Target, thymidylate kinase from Sulfurovum sp.: MYILFEGIDTCGKSTQMELLTQKHPGIITTHEPGGTAFGQQAREILLSDSLRSKRAELLLFLADRAEHYEEVVEPNHDKIVVSDRGFVSGIGYALANGDFDFDELVALNRFALKDHFPDRIILFMTDMETLKQRISEKELDGIELRGLEYLLRVQEHMKESILKLGIPHLFIDATDSIENIHQSILTYLKV

Starting design, a 65-residue minibinder: SREERRRMRARITRAYLRRLERLLAEVEAAAPGLSPEELERRTERARQSAFNFYWQFKSGLPPDD

This is the structural model for those sequences.
């Protein structure tokens, strides 16, 4: 079973993945970008900002996703694999940037995943007030304060993409308690 | 580690600033041919693109402990 944990950063995904693995050590956890040896190199190239082509950047994110699928996800099809981010992040950020359309992004991700989209998506949803509070508690820099509206746009693109694709999902209220969120995930995943 | 997280965060911040500067320079170079509305739109898009680039990499930071 291929499961995504999606959401903008500071939404509590890492905490919930840790609780899930403590409860069920047989669950395989992974992440994108950089969940493979190749993916780590791809992440470094992307972070270097050496690519001038937005198309080249997109294709390199997709190469990371394709390698990760074949190395981590596909060989473990008989297990539960939980990834911290995947194609929903890819589409959400790309749509927010406005350089590519939804159908094009879906077609490219379908190719990268060998037609195997995630079986379940858990999207952590937050709001402006919670985001401001959590970032302020973590010694945020001025860059993060200016970008909060951009982050909420990405979140909306993620939500809309999941709905348009009709993939089974759970929308988590990230403002809920850690324990309530954990129990909701256990119930939803039937683990 | 906390030190590894700090180094990576600093690296992501430098990459963001480099990207923002590059994108804003492109908008400025095009500015003589743009209406005030189009200039503002392109400036905002440059800021959004640079920030989205920055934020995409923050999620992969090592744990704080």
């Amino acid at each position: 079973m291929y499961i995504l944990f999606e959401g903008i950063d500071t939404c509590g995904k890492s905490t919930q993945m840790e609780l899930l693995t403590q409860k069920h050590p047989g669950i395989i956890t992974t992440h994108e970008p950089g969940g493979t040896a190749f993916g780590q190199q791809a992440r470094e190239i992307l972070l270097s900002d050496s690519l001038r082509s937005k198309r080249a950047e997109l294709l390199l994110f997709l190469a990371d996703r394709a390698e990760h699928y074949e190395e981590v996800v596909e060989p473990n099809h008989d297990k539960i694999v939980v990834s911290d981010r995947g194609f929903v992040s890819g589409i959400g950020y790309a749509l927010a940037n406005g350089d590519f359309d939804f159908d094009e992004l879906v077609a490219l991700n379908r190719f990268a995943l060998k037609d195997h989209f995630p079986d379940r998506i858990i999207l952590f949803m937050t709001d402006m007030e919670t985001l401001k509070q959590r970032i302020s508690e973590k010694e945020l820099d001025g860059i993060e304060l200016r970008g909060l509206e951009y982050l909420l746009r990405v979140q909306e693109h993620m939500k809309e993409s999941i709905l348009k694709l009709g993939i089974p999902h759970l929308f988590i209220d990230a403002t809920d308690s850690i324990e309530n969120i954990h129990q909701s995930i256990l119930t939803y995943l039937k683990v | 580690s906390r030190e590894e997280r700090r180094r990576m965060r600093a690296r992501i911040t430098r990459a963001y600033l480099r990207r923002l500067e590059r994108l804003l320079a492109e908008v400025e170079a095009a500015a003589p041919g743009l209406s005030p509305e189009e200039l503002e739109r392109r400036t905002e898009r440059a800021r959004q693109s640079a920030f989205n680039f920055y934020w995409q990499f923050k999620s992969g930071l090592p744990p704080d402990d």

The site combined hydrophobic patches with many charged residues. The binder's first helix lay against target L47, D49 and I143. Its second helix did most of the packing, against target L46, L47 and F61 in one region and Y93, Y150 and L151 in another. Every structure here, and every gain, loss or tie, was estimated by computation rather than measured.

## Trial 1: R18I, S49D, W55L

In the starting design, binder R18 grazed target L47, S48 and D49, binder S49 grazed N97, and binder W55 packed against D9, T10, Y93, E144 and L151.

The modelled interface improved, and this variant became the incumbent. Binder I18 only brushed target D49, while the binder's own D49 formed a salt bridge with target K54. The smaller L55 settled against target Y93, Y150 and L151. Charge pairing and a better hydrophobic fit may both have helped, though their effects could not be separated.

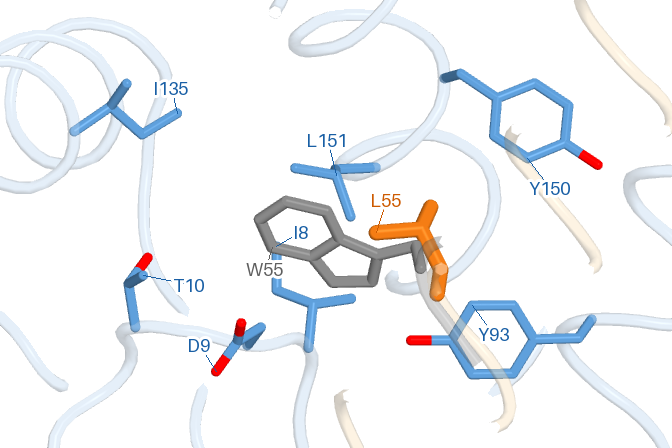
W55L among target D9, T10, Y93, Y150 and L151, with the old side chain in gray, the new one in orange and target residues in blue. In every panel, a dashed line is a polar contact in that particular model; the discussion ignores those that don't recur across predictions.

## Trial 2: A15L, E44L

Binder A15 rested on target L47, and binder E44 had no consistent partner on the target.

The pair was predicted to destabilize the complex greatly, so the incumbent stayed. L15 still touched target L47 and L44 found no partner, while binder R11 lost its packing on L47. Leucine may have crowded a spot suited to alanine, but the contacts do not establish that.

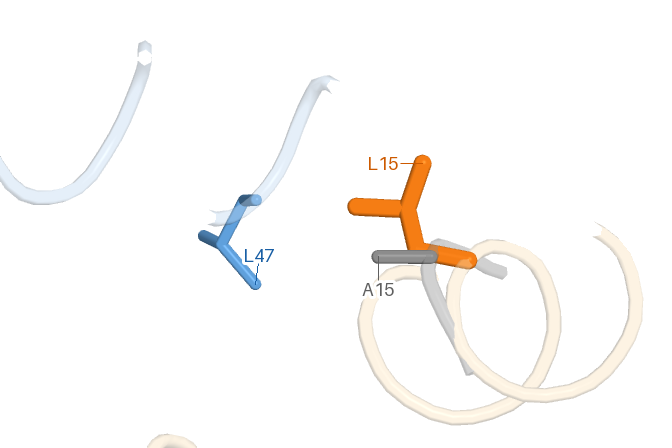
A15L beside target L47.

## Trial 3: I18R, N52D

Binder I18 lay at the edge of target D49. Binder N52 packed against target Y93, N97 and Y150, hydrogen-bonding to Y150.

This variant came out far behind in the prediction and was dropped. R18 hydrogen-bonded to the backbone of target L47, and D52 to N97 and Y150. Added hydrogen bonds need not pay: a carboxylate held between aromatic rings gives up its water, a cost that may have outweighed them.

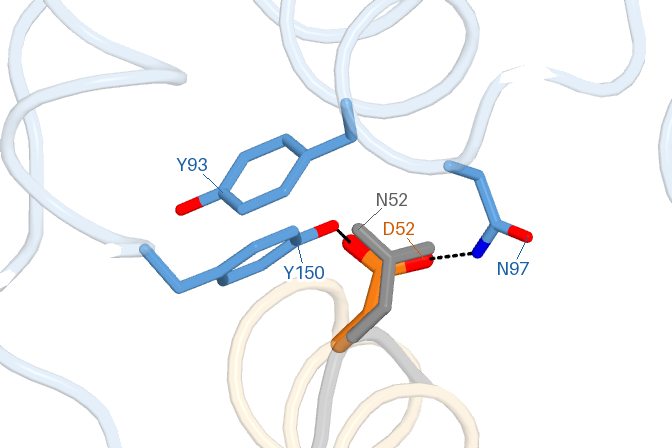
N52D with target Y93, N97 and Y150.

## Trial 4: R47V, P62G

Neither binder R47, in the second helix, nor binder P62, in the following loop, touched the target consistently.

These substitutions were predicted to stabilize the complex and were carried forward. V47 still had no steady partner, and G62 merely skimmed target S14. Elsewhere, binder F57 gained packing on target P33, and the backbone of binder K58 hydrogen-bonded to R85. The benefit may have been indirect, perhaps through a more flexible loop.

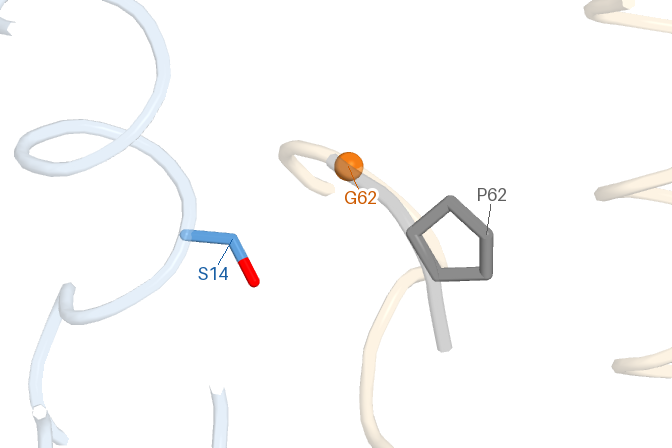
P62G near target S14, with the old binder laid onto the new pose.

## Trial 5: Q48G, F57M

Binder Q48 leaned on target Y150, and binder F57 occupied the pocket formed by target P33, R43, L46, L47 and F61.

The variant came out ahead in the prediction and took over as incumbent. M57 kept the same partners, while G48 lightly touched target G147, Y150 and L151. Binder V47 now packed on target I143 and G147, and binder R19 hydrogen-bonded to Y93. Removing the side chain at 48 probably let the helices approach more closely, and flexible methionine may have fitted the pocket better than a rigid ring.

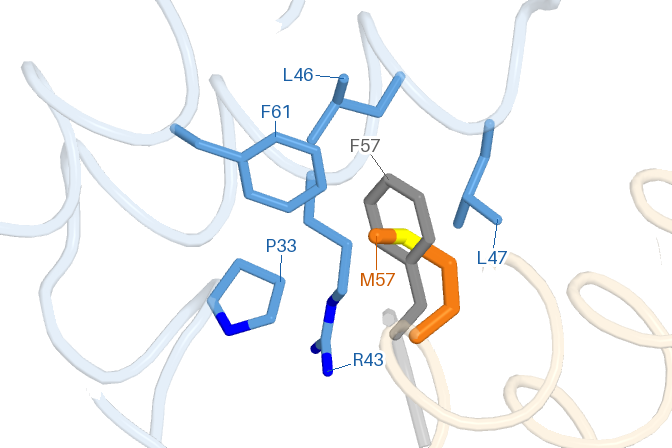
F57M among target P33, R43, L46, L47 and F61.

## Trial 6: R19L, F51W

Binder R19 formed a salt bridge with target E57 and a hydrogen bond with Y93. Binder F51 packed against target L151.

The modelled interface deteriorated severely, and the incumbent was retained. No reliable pose emerged, so new contacts could not be assigned. Leucine cannot make arginine's polar bonds, and tryptophan may have been too large; either could have been responsible.

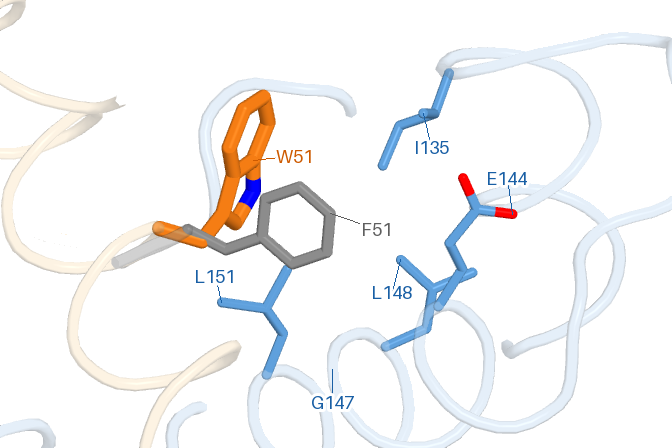
F51W near target I135, E144, G147, L148 and L151, with the variant laid onto the earlier design's pose.

## Trial 7: D49Y, F51Y, L55A

Binder D49 paired with target K54 and both packed on and hydrogen-bonded to Y93. Binder F51 and L55 shared target L151.

The prediction put this variant behind the incumbent, and it was discarded. Y49 hydrogen-bonded to target E57 and packed on N97. Y51 kept L151 and added a hydrogen bond to target D9, while A55 touched D9 instead of L151. The new bonds apparently did not repay the lost salt bridge and leucine packing.

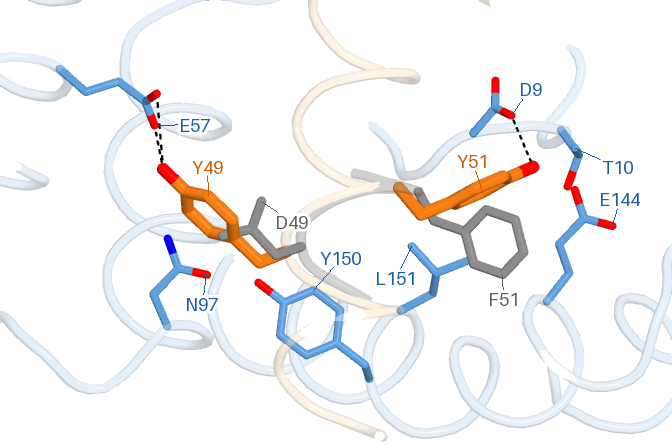
F51Y and D49Y with target D9, E57, N97 and L151.

## Trial 8: E40Y, D49Y

Binder E40 lay against target R146 in a salt bridge, and binder D49 engaged target K54 and Y93.

A large destabilization was predicted, leaving the incumbent in place. Y40 still packed on target R146 and hydrogen-bonded to E149, and Y49 again reached E57. Both substitutions removed an acid facing a basic target residue, which probably cost more than the tyrosines returned.

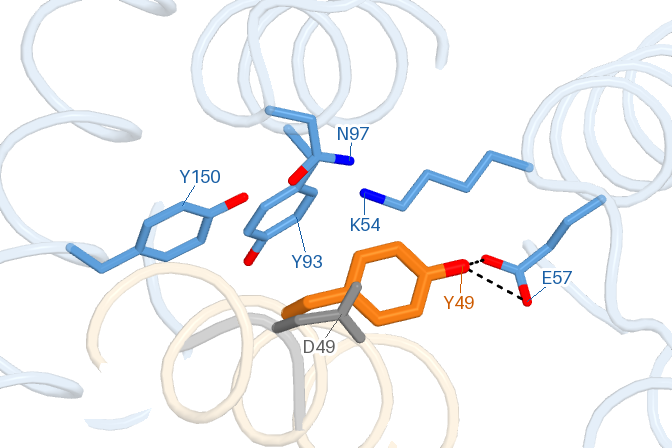
D49Y among target K54, E57, Y93, N97 and Y150.

## Trial 9: M8Q, G48W, F51L

Binder M8 packed on target R43, binder G48 sat just off G147, Y150 and L151, and binder F51 touched L151.

The variant fell far behind in the prediction and was not kept. Q8 had no steady contact and L51 retained target L151. W48 spread over target I143, R146, G147 and Y150, yet binder R11 and I12 lost their packing on L47. The bulky ring may have acted as a wedge, shifting the binder.

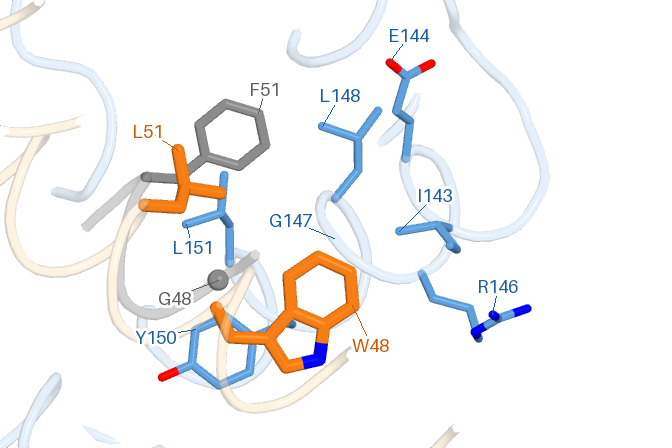
G48W and F51L with target I143, R146, G147, Y150 and L151.

## Trial 10: M8E, E44Q

Binder M8 rested against target R43. Binder E44 now packed on target R146 and formed a salt bridge with R153, but also lay near the like-charged E149.

The modelled interface was essentially unchanged, so the incumbent stood. E8 gained a salt bridge with target R43, while Q44 only skimmed R146, G147, E149 and Y150. Neutralizing position 44 removed both an attraction and a repulsion, which may have roughly cancelled.

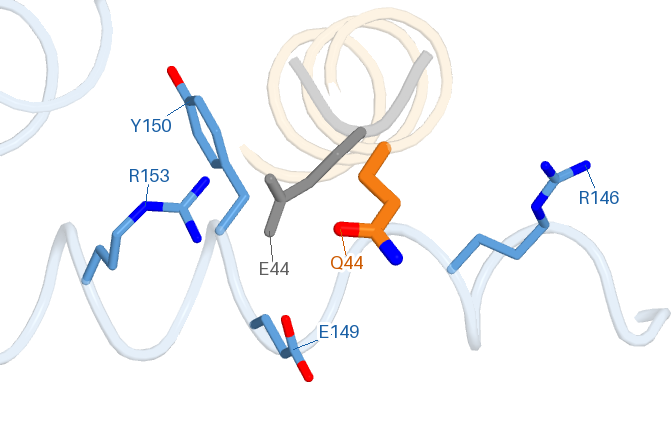
E44Q near target R146, E149, Y150 and R153.

## Trial 11: G48Y, L55W, M57F

Binder G48 grazed the target helix carrying G147, binder L55 packed on L151, and binder M57 filled the pocket beside L46 and F61.

Together these were predicted to destabilize the complex strongly, and none was adopted. Y48 packed on target R146 and Y150, W55 reached D9, T10, Y93, I135 and L151, and F57 kept methionine's partners. Binder R19 lost its hydrogen bond to target Y93, and binder E40 its salt bridge to R146. The added bulk plausibly displaced the helix.

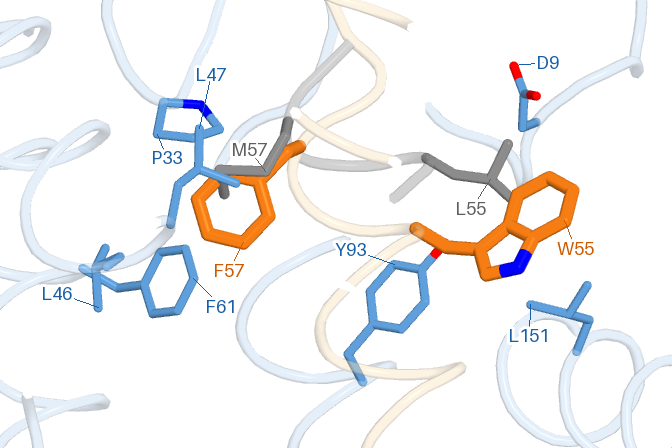
M57F and L55W with target D9, P33, L46, L47, F61, Y93 and L151.

## Trial 12: T13Y, R45K

Binder T13 made no steady contact, and binder R45 lay against target Y150.

The variant came out level in the prediction, and the incumbent remained. Y13 brushed target L140 and D141. K45 preserved the Y150 packing and hydrogen-bonded to the backbone of target N97. Lysine, also long and positive, seemed an adequate stand-in for arginine.

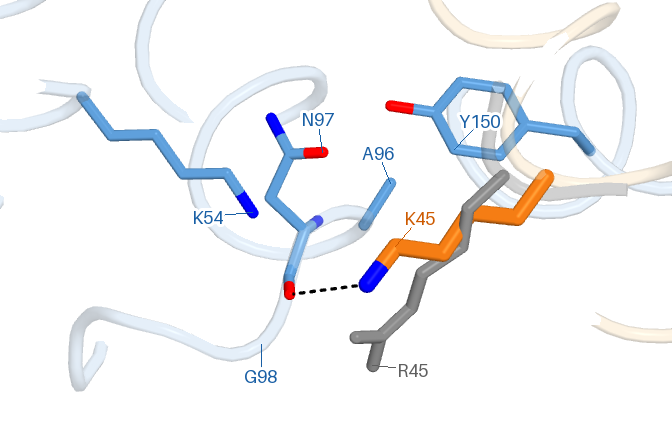
R45K near target N97 and Y150.

## Trial 13: M8Q, R45K

The incumbent's M8 touched target R43, and its R45 touched target Y150.

No appreciable change in stability was predicted, and neither substitution was kept. Q8 lost contact, while K45 packed on target N97 and Y150 and again bonded to the N97 backbone. Position 8 thus appeared tolerant, suggesting that the loss in trial 9 arose at binder position 48 or 51.

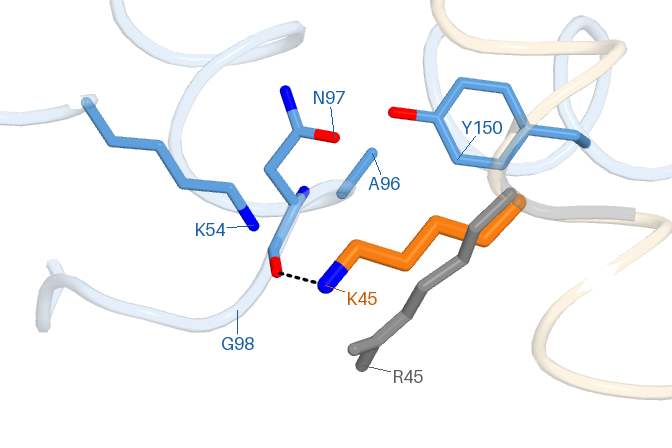
R45K with target K54, A96, N97, G98 and Y150.

## Trial 14: F53L, M57F

Binder F53 covered target L46 and L47, which binder M57 also touched, along with P33, R43 and F61.

The modelled interface deteriorated sharply, and the variant was set aside. L53 held target L47 but no longer reached L46, and F57 kept the existing pocket contacts. Reduced hydrophobic cover at 53 or a stiffer fit at 57 could account for the result.

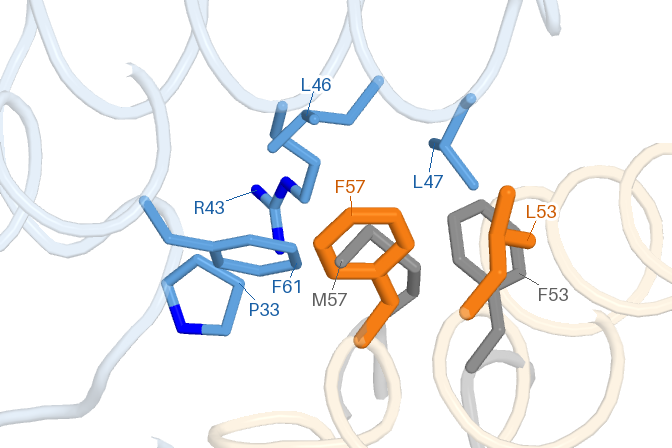
M57F and F53L against target P33, R43, L46, L47 and F61.

## Trial 15: R22K, Q56K, K58L

Binder R22 packed on target D49 and R52, attracted by the first and repelled by the second. Binder Q56 lay against target R85, and binder K58 grazed D9.

This combination finished far behind in the prediction, so the incumbent held. Its pose was too uncertain to read contacts from. A lysine at 56 might have been repelled by target R85, but that remained conjecture.

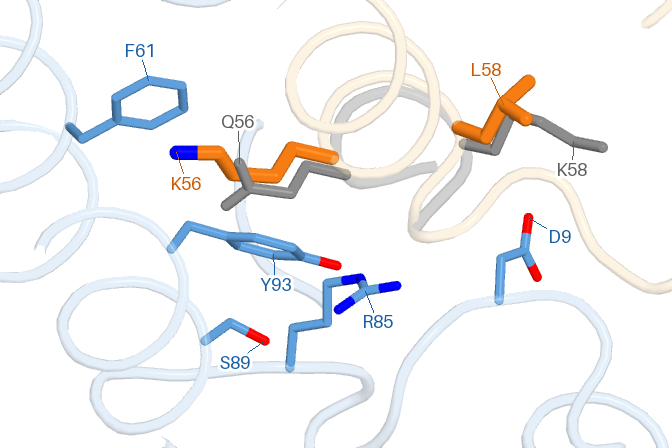
Q56K and K58L near target D9, F61, R85, S89 and Y93.

## Trial 16: I18R, G48N, L55W

Binder I18 packed on target D49, binder G48 lay close to G147, Y150 and L151, and binder L55 met L151.

The substitutions were predicted to destabilize the complex markedly and were rejected. R18 only skimmed target S48, N48 packed on Y150, and W55 spread across D9, T10, Y93 and L151. As in the other trials that enlarged position 48, binder R19 lost its bond to target Y93, consistent with a shifted pose.

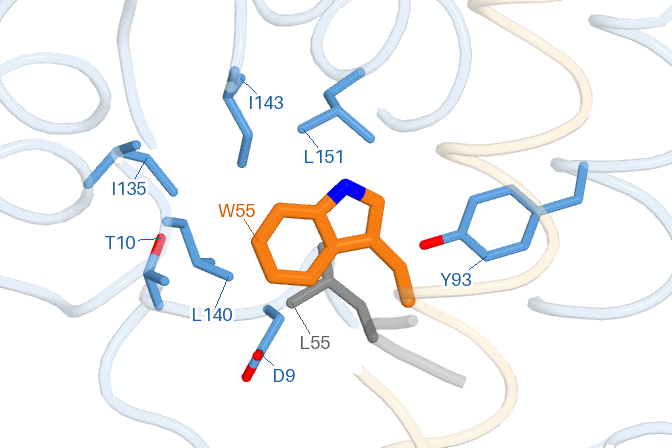
L55W among target D9, T10, Y93 and L151.

## Trial 17: V47L, M57F

Binder V47 fitted against target I143 and G147, and binder M57 sat among P33, R43, L46, L47 and F61.

The modelled interface deteriorated greatly, and the incumbent was unchanged. The binder's L47 packed on target E144 and R146 instead, while F57 kept the same partners. Binder R11 and I12 lost their packing on the target's L47. Either the longer leucine or the rigid ring may have disturbed how the binder sat.

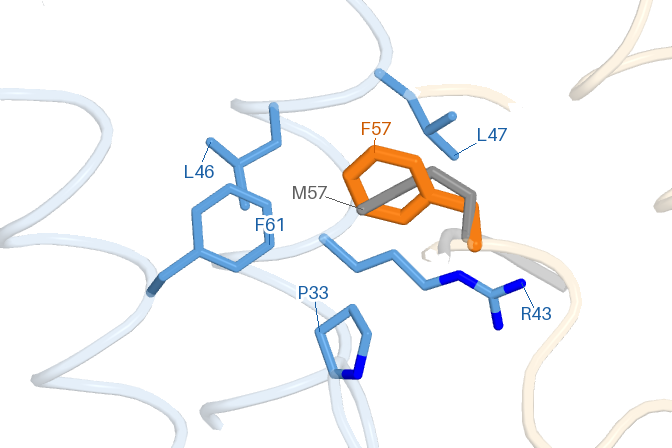
M57F with target P33, R43, L46, L47 and F61.

## The resulting design

The best design was the incumbent from trial 5, carrying R18I, R47V, Q48G, S49D, W55L, F57M and P62G. It came out far ahead of the starting design in the prediction, with a confidently modelled interface.

Its sequence: SREERRRMRARITRAYLIRLERLLAEVEAAAPGLSPEELERRTERAVGDAFNFYLQMKSGLGPDD

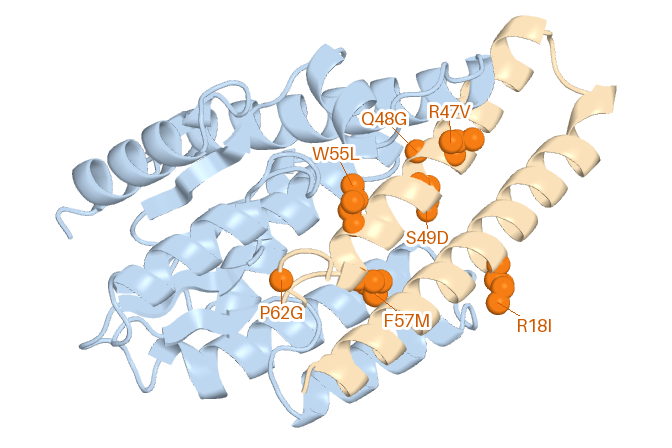
The whole final complex, with the target in pale blue, the binder in pale orange and side chains that differ from the start as orange spheres.

## What the target wanted

Because substitutions always came in groups, preferences at single positions remained inferences. The predictions favored a snug hydrophobic core: binder F53 over target L46 and L47, flexible M57 in the adjoining pocket, and F51 and L55 against target L151. They favored small residues where the binder met the target around G147, namely valine at 47 and glycine at 48, and alanine at 15 against target L47.

Around this core, they favored matched charges: binder D49 with target K54, binder E40 with R146, binder R19 with E57, and binder R22 with the target's D49. Neutral N52 beside target Y93, isoleucine at 18 and glycine in the loop at 62 completed the preferred design. Binder positions 8, 13 and 45 tolerated the changes tried, and 44 accepted glutamine.

The predictions disfavored variants with a side chain added at 48, tryptophan at 51 or 55, phenylalanine restored at 57, aspartate at 52, or tyrosine replacing the acids at 40 and 49. Against this target, close fit and paired charges were predicted to serve better than extra bulk.